Binding a helix and a strand on an OsmC family protein

A surface that mixes charges, hydrophobic side chains and exposed backbone poses a chemical problem: binding strips water from all of them, and each needs a different replacement. Our target, an OsmC family protein from Ligilactobacillus, presents such a surface where a helix lies beside a strand. The binder is a nanobody of 113 residues. Nothing here has been made or tested; structures and binding effects alike are computed predictions.

Target sequence: MEDSFTKKLSEFDGFTNKKQVSVLYLVIIYSGGKIMSKYVVSSSLRNIGYQVGTQAGVHRFLIDEPVNLRGTDAGPNPVQYLLGAVNGCLAITAESVAKRQKLTLDKFDVRSVGNIARFEDGSSAVDHIKVTITFKADIEGQAKEDFLAETLKKCTVHKTLAPGVKFEFDFIQED

Starting nanobody: EVQLVESGGGVVQPGGSLRLSCVASRITYGPLLMAWYRQTPGNQRDWLATISNGGSASYADSVKGRFTVSRDNAKNTVYLQMNSLRPEDTALYYCRDRVGDYWGQGTLVTVSS

Predicted starting complex, target first:
Amino acid sequence: MEDSFTKKLSEFDGFTNKKQVSVLYLVIIYSGGKIMSKYVVSSSLRNIGYQVGTQAGVHRFLIDEPVNLRGTDAGPNPVQYLLGAVNGCLAITAESVAKRQKLTLDKFDVRSVGNIARFEDGSSAVDHIKVTITFKADIEGQAKEDFLAETLKKCTVHKTLAPGVKFEFDFIQED
Amino acid sequence: EVQLVESGGGVVQPGGSLRLSCVASRITYGPLLMAWYRQTPGNQRDWLATISNGGSASYADSVKGRFTVSRDNAKNTVYLQMNSLRPEDTALYYCRDRVGDYWGQGTLVTVSS
């Protein structure tokens, strides 16, 4: 199986006048189970409130703040994007694990609530993320537990944040 | 490295109850998924119950209604309450961190007259 990163190397090269060709890049795992991949994201402040234009390959999106914090409310704020990345990684990982286990995943919804801690120096951080996963699949017993454990184990974003952020997980299986 | 220590095993009469404990240490934020297993001599370990750190629990059919898993996250401790014990429940009981793949050393439960 290749790594799904399909961008051509020229798309990582400065971006001043894009002559783009997107090419699937196949990454082969040799031993030890670890591959090295790079992701590039560029952001620019737009001089419109706190709007930040962001580009990841060919994808563009806005990061902003709400109007009461002098933003324009034209996009989610940075903390909301962090939580979105947590949710997206869990959902994508669950689908990948389900396919490997030949399980049909009929629903996999992720809701995250992040708690902001404020410190005496005026700084802040997300220190606690409570994740509720509501899913539907015809799976019970040990197979269900294996699916859930593997999903939590293989989620890159969760694994990246876990050293500094307390996670709580709750699972709701629907009929 | 996470360390798991079970306790609370012992000898009990049929119909009796025991509560097992599993304390996790050397971990910043307690294990995400904890499971209980049991093993009799010559057999594979059998899954009994799993609990997430948010409180979601599931059970093997063989113990539903008799066993209850719970946890105290402040103490990094997971419990297995075993009621209506039968001689067939005699086994070595293990806890396991399902995500980190760590096992405890086990605690013996003997159910006999």
């Amino acid at each position: 199986m290749e790594d799904s990163f399909t961008k051509k190397l020229s798309e990582f090269d400065g971006f001043t006048n894009k002559k783009q060709v997107s090419v699937l890049y196949l990454v082969i795992i040799y031993s030890g189970g670890k591959i090295m991949s790079k992701y590039v994201v560029s952001s620019s402040l737009r001089n419109i409130g706190y709007q930040v234009g962001t580009q990841a390959g060919v994808h563009r999106f806005l990061i902003d703040e709400p109007v009461n914090l002098r933003g324009t409310d034209a996009g989610p704020n940075p903390v909301q994007y962090l939580l979105g990345a947590v949710n997206g990684c869990l959902a994508i990982t669950a689908e990948s694990v389900a396919k490997r286990q030949k399980l049909t995943l009929d629903k996999f919804d992720v809701r995250s609530v992040g708690n902001i801690a404020r410190f005496e120096d005026g700084s802040s951080a997300v220190d606690h993320i409570k994740v509720t996963i509501t899913f539907k699949a015809d799976i019970e017993g040990q197979a269900k537990e294996d699916f859930l454990a593997e999903t939590l184990k293989k989620c890159t974003v969760h694994k990246t944040l876990a050293p500094g952020v307390k996670f709580e997980f709750d699972f709701i299986q629907e009929d | 490295e996470v360390q798991l220590v079970e306790s609370g095993g012992g000898v009990v009469q049929p119909g009796g109850s025991l509560r097992l404990s599993c304390v996790a240490s050397r971990i910043t934020y307690g294990p995400l998924l904890m499971a209980w297993y049991r093993q009799t001599p010559g057999n594979q370990r059998d899954w009994l119950a799993t609990i997430s750190n948010g409180g979601s629990a599931s059970y093997a059919d063989s113990v539903k209604g008799r066993f209850t898993v719970s946890r105290d996250n402040a103490k990094n401790t997971v419990y297995l309450q075993m009621n209506s014990l039968r001689p067939e429940d005699t086994a070595l009981y293990y806890c396991r961190d399902r995500v980190g793949d760590y096992w405890g050393q086990g605690t013996l439960v003997t159910v006999s007259s």

Numbering is sequential along each chain, with no antibody scheme, and every residue named from 141 upward is the target's. The target helix carries acidic E145 and D146 alongside nonpolar L148, A149 and L152, while the strand runs from F167 to F171. Initially, the binder's CDR1 touches both, CDR2 follows the strand, and CDR3 meets the helix. Each variant is built on the best design so far, called the reference.

Next to the starting design, the R98S variant is predicted to bind the target better. In CDR3, arginine forms a salt bridge with D146 and touches A149; serine instead hydrogen-bonds to E145. Framework Y37 also gains contact with Q142. A small polar group may let this region settle more comfortably against the helix. R98S is carried forward.

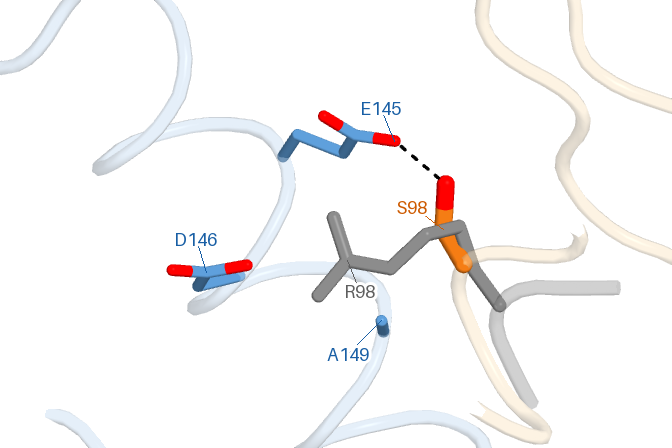
R98S near target E145, D146 and A149, with the old side chain gray, the new one orange and target residues blue. Only one of the repeated predictions is pictured each time, with dashes for its possible hydrogen bonds; the discussion ignores those that don't recur across predictions.

The R96G variant's predicted affinity is far below that of the reference. The CDR3 arginine pairs with both E145 and D146, and with glycine no reliable binding arrangement emerges. These neighbouring acids probably need its positive charge.

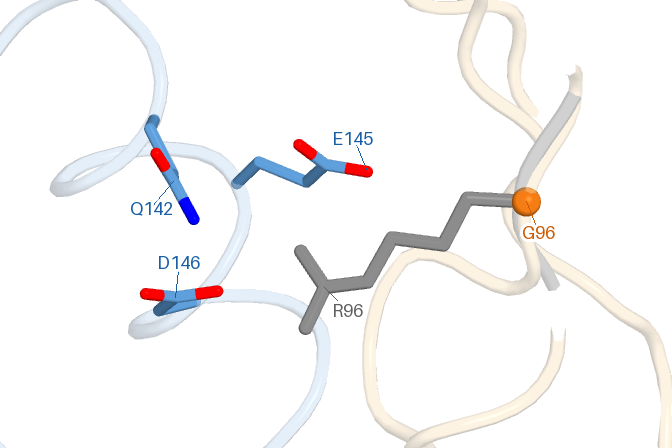
R96G laid onto the earlier design's pose, near target Q142, E145 and D146.

With V99G, the modelled hold on the target is looser. Valine in CDR3 rests against A149, L152 and K153, whereas glycine only grazes A149 and K153. The likely cost is lost nonpolar cover for the helix.

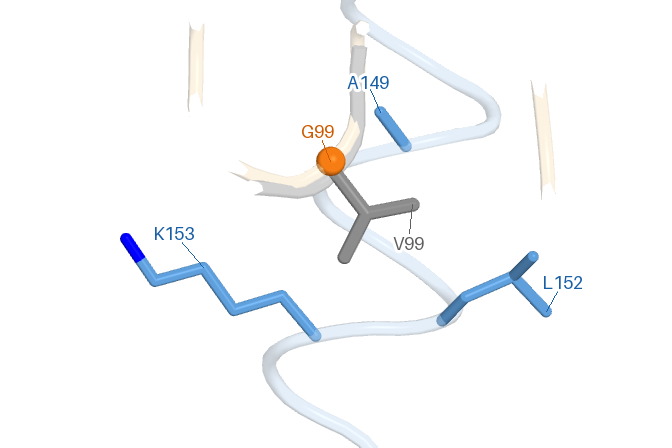
V99G beside target A149, L152 and K153.

Compared with the reference, L33M+A35Q is expected to bind far worse. In CDR1, L33 lies against L148, A149 and F171, and A35 just reaches E145. The variant cannot be placed with confidence. Crowding is plausible, but neither change can be singled out.

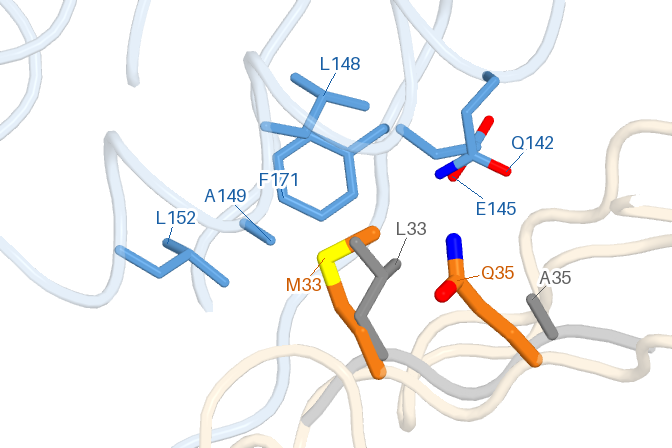
L33M+A35Q near target E145, L148, A149 and F171.

For S52D, computed affinity is much lower. This CDR2 serine hydrogen-bonds to D170 and the backbone of F169, and touches F171; with aspartate, the binding position becomes uncertain. Replacing a hydroxyl donor with a negative charge beside D170 probably trades hydrogen bonding for repulsion.

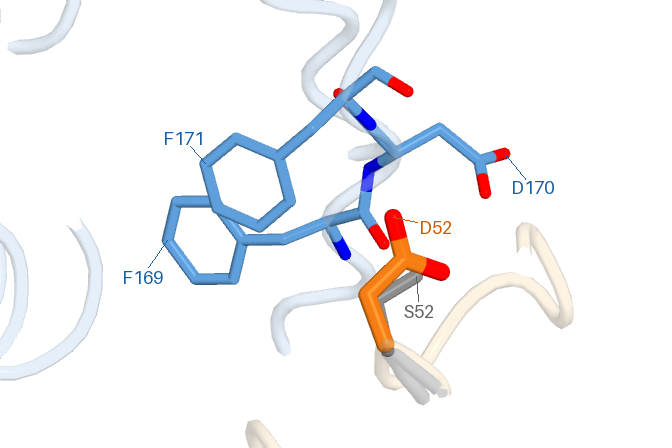
S52D laid onto the earlier design's pose, beside target F169, D170 and F171.

The change Y29V leaves the predicted hold about the same. The CDR1 tyrosine leans on A162 and P163, while valine merely brushes A162. The ring's contact there seems to contribute little.

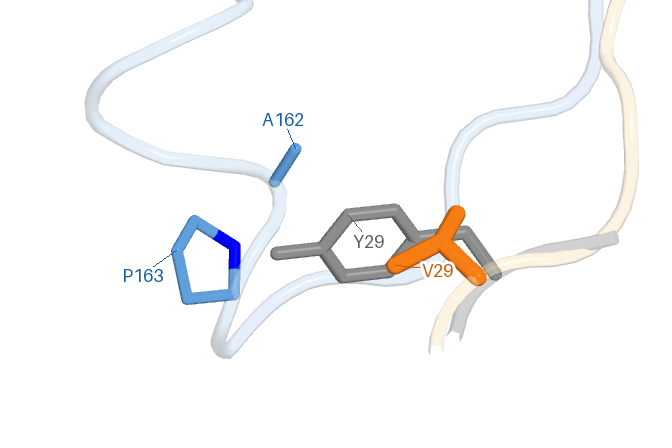
Y29V near target A162 and P163.

Next to the reference, S56F binds about equally well in the prediction. The CDR2 serine's side-chain hydrogen bonds to D170 and the F171 backbone disappear, though the main chain still bonds to D170. Phenylalanine lies against K144, L148 and F171, so added packing may offset the polar losses.

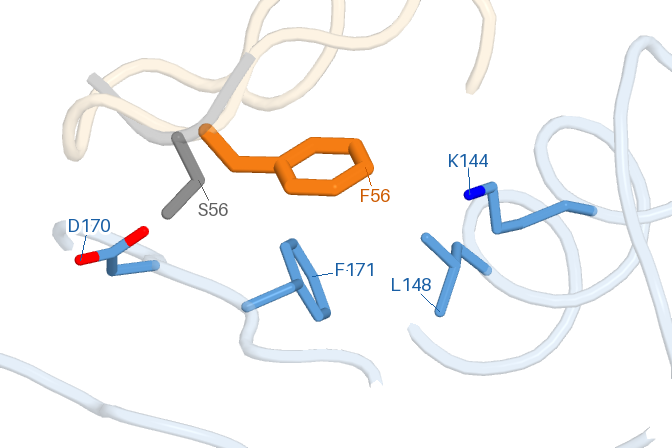
S56F among target K144, L148, D170 and F171.

The N53G variant's modelled affinity is much lower. Asparagine in CDR2 hydrogen-bonds to the backbone of F167 and F169 and touches E168; glycine scarcely reaches F169. Binder S52 also loses its bond to D170. An amide can both donate and accept hydrogen bonds, which probably makes it a good anchor on exposed backbone.

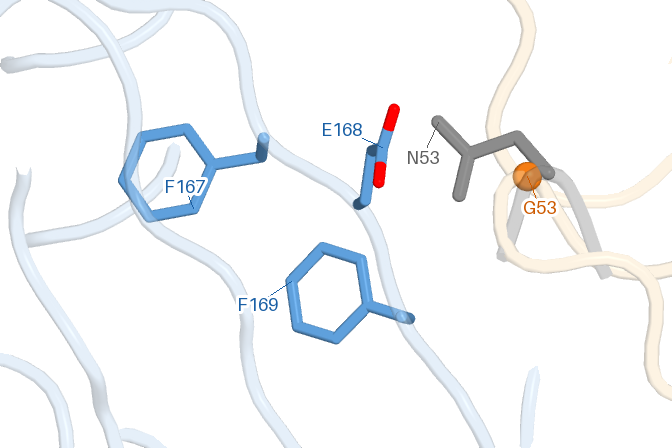
N53G beside target F167, E168 and F169.

With L33P+S98N, the expected hold is far looser. The changes replace the leucine covering L148, A149 and F171 and the serine bonded to E145, and no dependable complex results. Proline might distort CDR1, but its effect cannot be separated from that of asparagine.

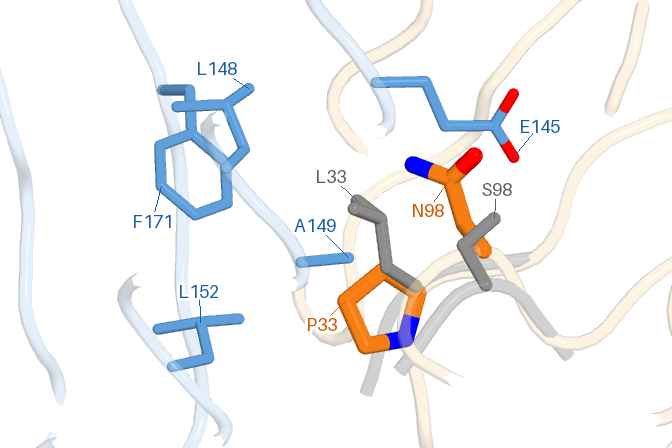
L33P+S98N laid onto the earlier design's pose, near target E145, L148, A149 and F171.

Against the reference, P31L+G100N is predicted to bind better. Neither position, in CDR1 and CDR3 respectively, touches the target consistently before or after, so contacts do not explain the gain. Loop shape might matter, but we cannot credit either change alone. Both enter the reference.

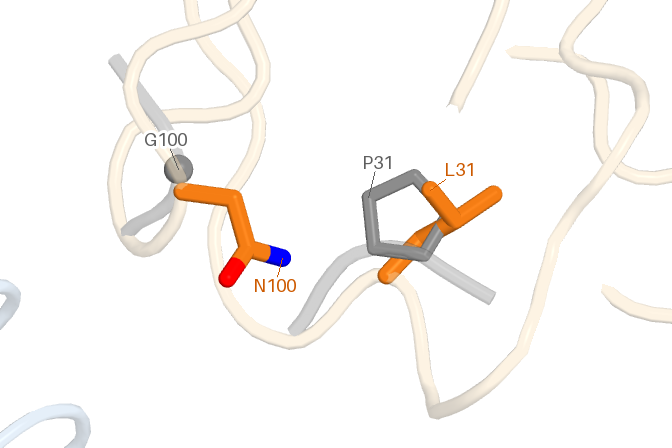
P31L+G100N, with no target residue close enough to be drawn.

For S58N+R96W, computed affinity falls far below the reference's. Asparagine in CDR2 makes fuller contact with K144 than serine does, but tryptophan gives up the salt bridges to E145 and D146 and finds no stable partner. Although the changes are coupled, the result agrees with R96G in suggesting that the charge matters.

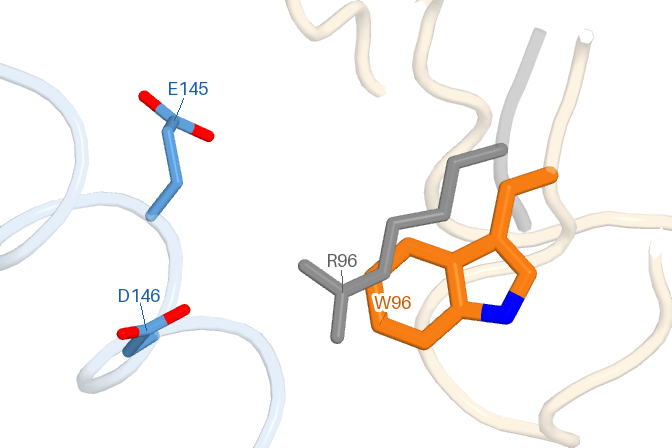
R96W near target E145 and D146.

The change V99I makes the modelled hold neither appreciably tighter nor looser. Isoleucine covers A149, L152 and K153 just as valine does. Together with V99G, this suggests that the patch needs a nonpolar side chain but gains little from an extra carbon.

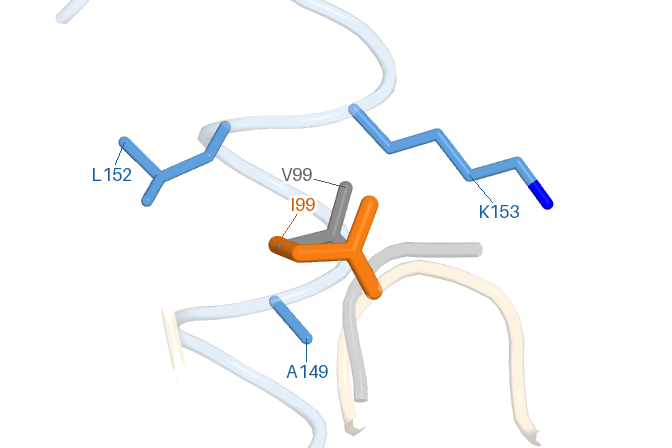
V99I beside target A149, L152 and K153.

Relative to the reference, G55F is expected to bind about equally well. The backbone hydrogen bonds from CDR2 positions 55 and 56 to D170 are lost, and the ring only skims F169. Those particular bonds appear dispensable.

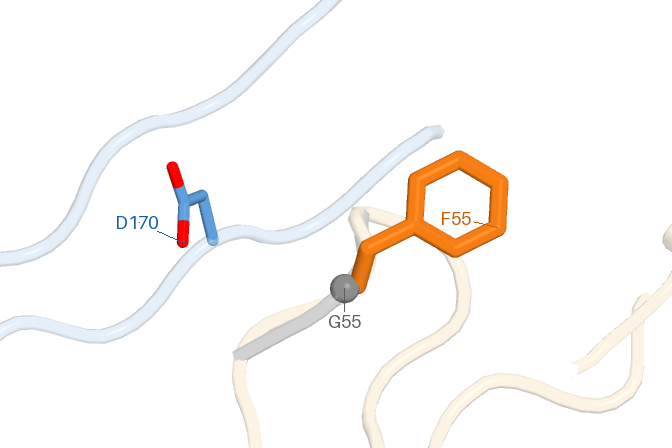
G55F near target D170.

The S98R variant, which restores the original arginine, has lower predicted affinity. It forms salt bridges with E145 and D146, but binder R96 loses its own to E145, and Y37 loses contact with Q142 and E145. A long cation here seems to compete with its neighbours, so more salt bridges need not help.

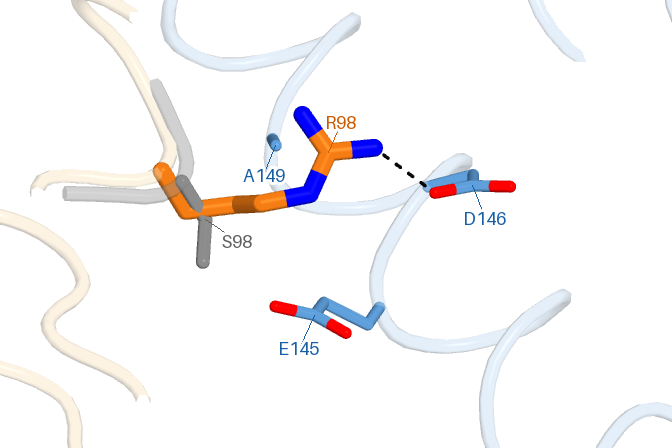
S98R beside target E145, D146 and A149.

With A35G, the computed hold is tighter. Both residues make only marginal contact with E145, but binder T50 now hydrogen-bonds to that glutamate, and L33 gains contact with it and F171. Removing a methyl group may give these neighbours room to settle. A35G joins the reference.

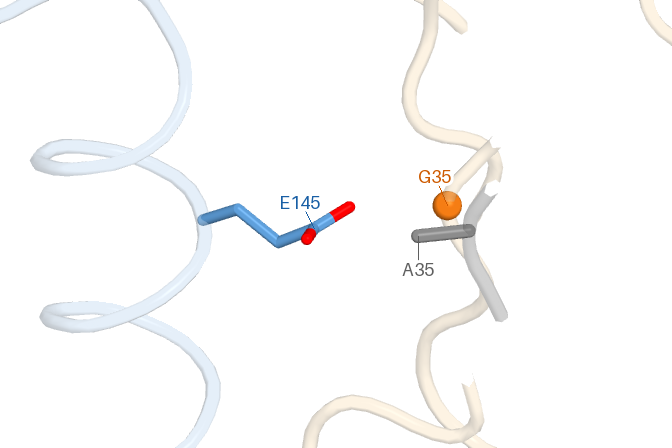
A35G near target E145.

Next to this reference, T50N is predicted to bind worse. In CDR2, asparagine still touches E145 but lacks threonine's hydrogen bond, and binder L33 loses contact with F171. A new bond from S58 to K144 evidently does not compensate. The short hydroxyl side chain probably fits the glutamate better.

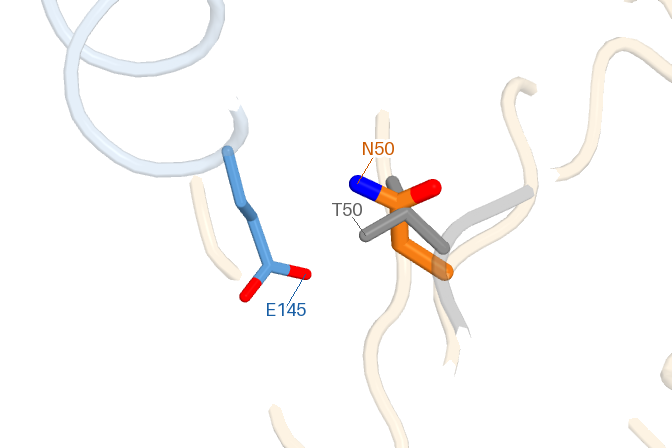
T50N beside target E145.

For Y29F+S98K, expected affinity is far lower. Phenylalanine keeps tyrosine's contacts with A162 and P163. Lysine exchanges serine's bond to E145 for a salt bridge with D146, while binder Y37 loses its bond to E145 and its contact with Q142. The resemblance to S98R points toward lysine, although this pair does not isolate it.

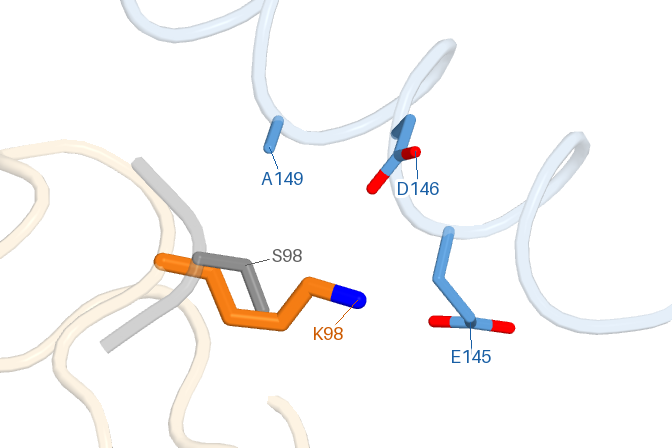
S98K near target E145, D146 and A149.

The change L32V gives a much looser predicted hold. Both CDR1 side chains touch L152 and F169, so their partners alone do not explain the drop. Shorter valine may fill the space between helix and strand less well and shift its neighbours: binder L33 loses E145, Y37 loses Q142, and S52 loses its bond to D170.

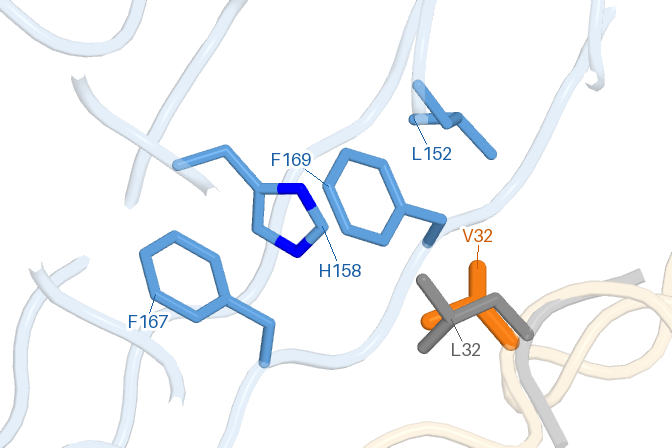
L32V among target L152, H158, F167 and F169.

The best design overall carries P31L+A35G+R98S+G100N. It is predicted to bind far better than the starting nanobody, with a confidently modelled interface.

Final nanobody: EVQLVESGGGVVQPGGSLRLSCVASRITYGLLLMGWYRQTPGNQRDWLATISNGGSASYADSVKGRFTVSRDNAKNTVYLQMNSLRPEDTALYYCRDSVNDYWGQGTLVTVSS

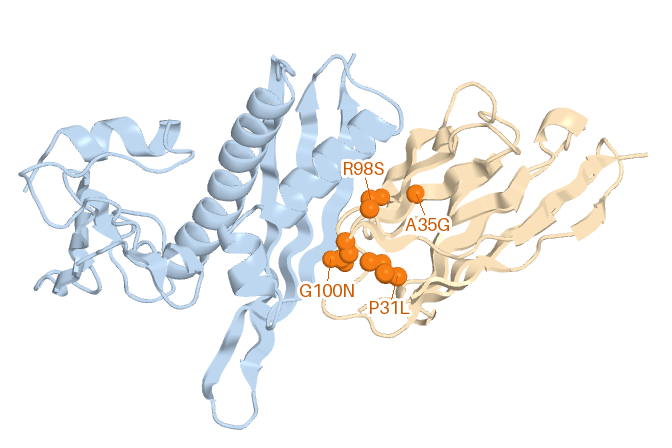
The final complex, with the target pale blue, the binder pale orange and side chains that differ from the start as orange spheres.

At the target's acidic pair, E145 and D146, the predictions favor arginine at binder position 96, supported by small hydroxyl side chains at 50 and 98 and by glycine at 35. They disfavor removing that arginine or adding a long cation at 98.

On the nonpolar surface, they favor leucine at 32 against L152 and F169, and valine or isoleucine at 99 over A149 and L152; shrinking these side chains is predicted to weaken binding. Leucine at 33 also seems worth keeping, though it is only replaced in paired changes.

Along the strand, they favor asparagine at 53 to bond with the backbone and serine at 52, where an acid beside D170 should be avoided. Positions 29, 55 and 56 tolerate the single changes tried, and L31 with N100 is favored as a pair, for reasons the contacts leave open.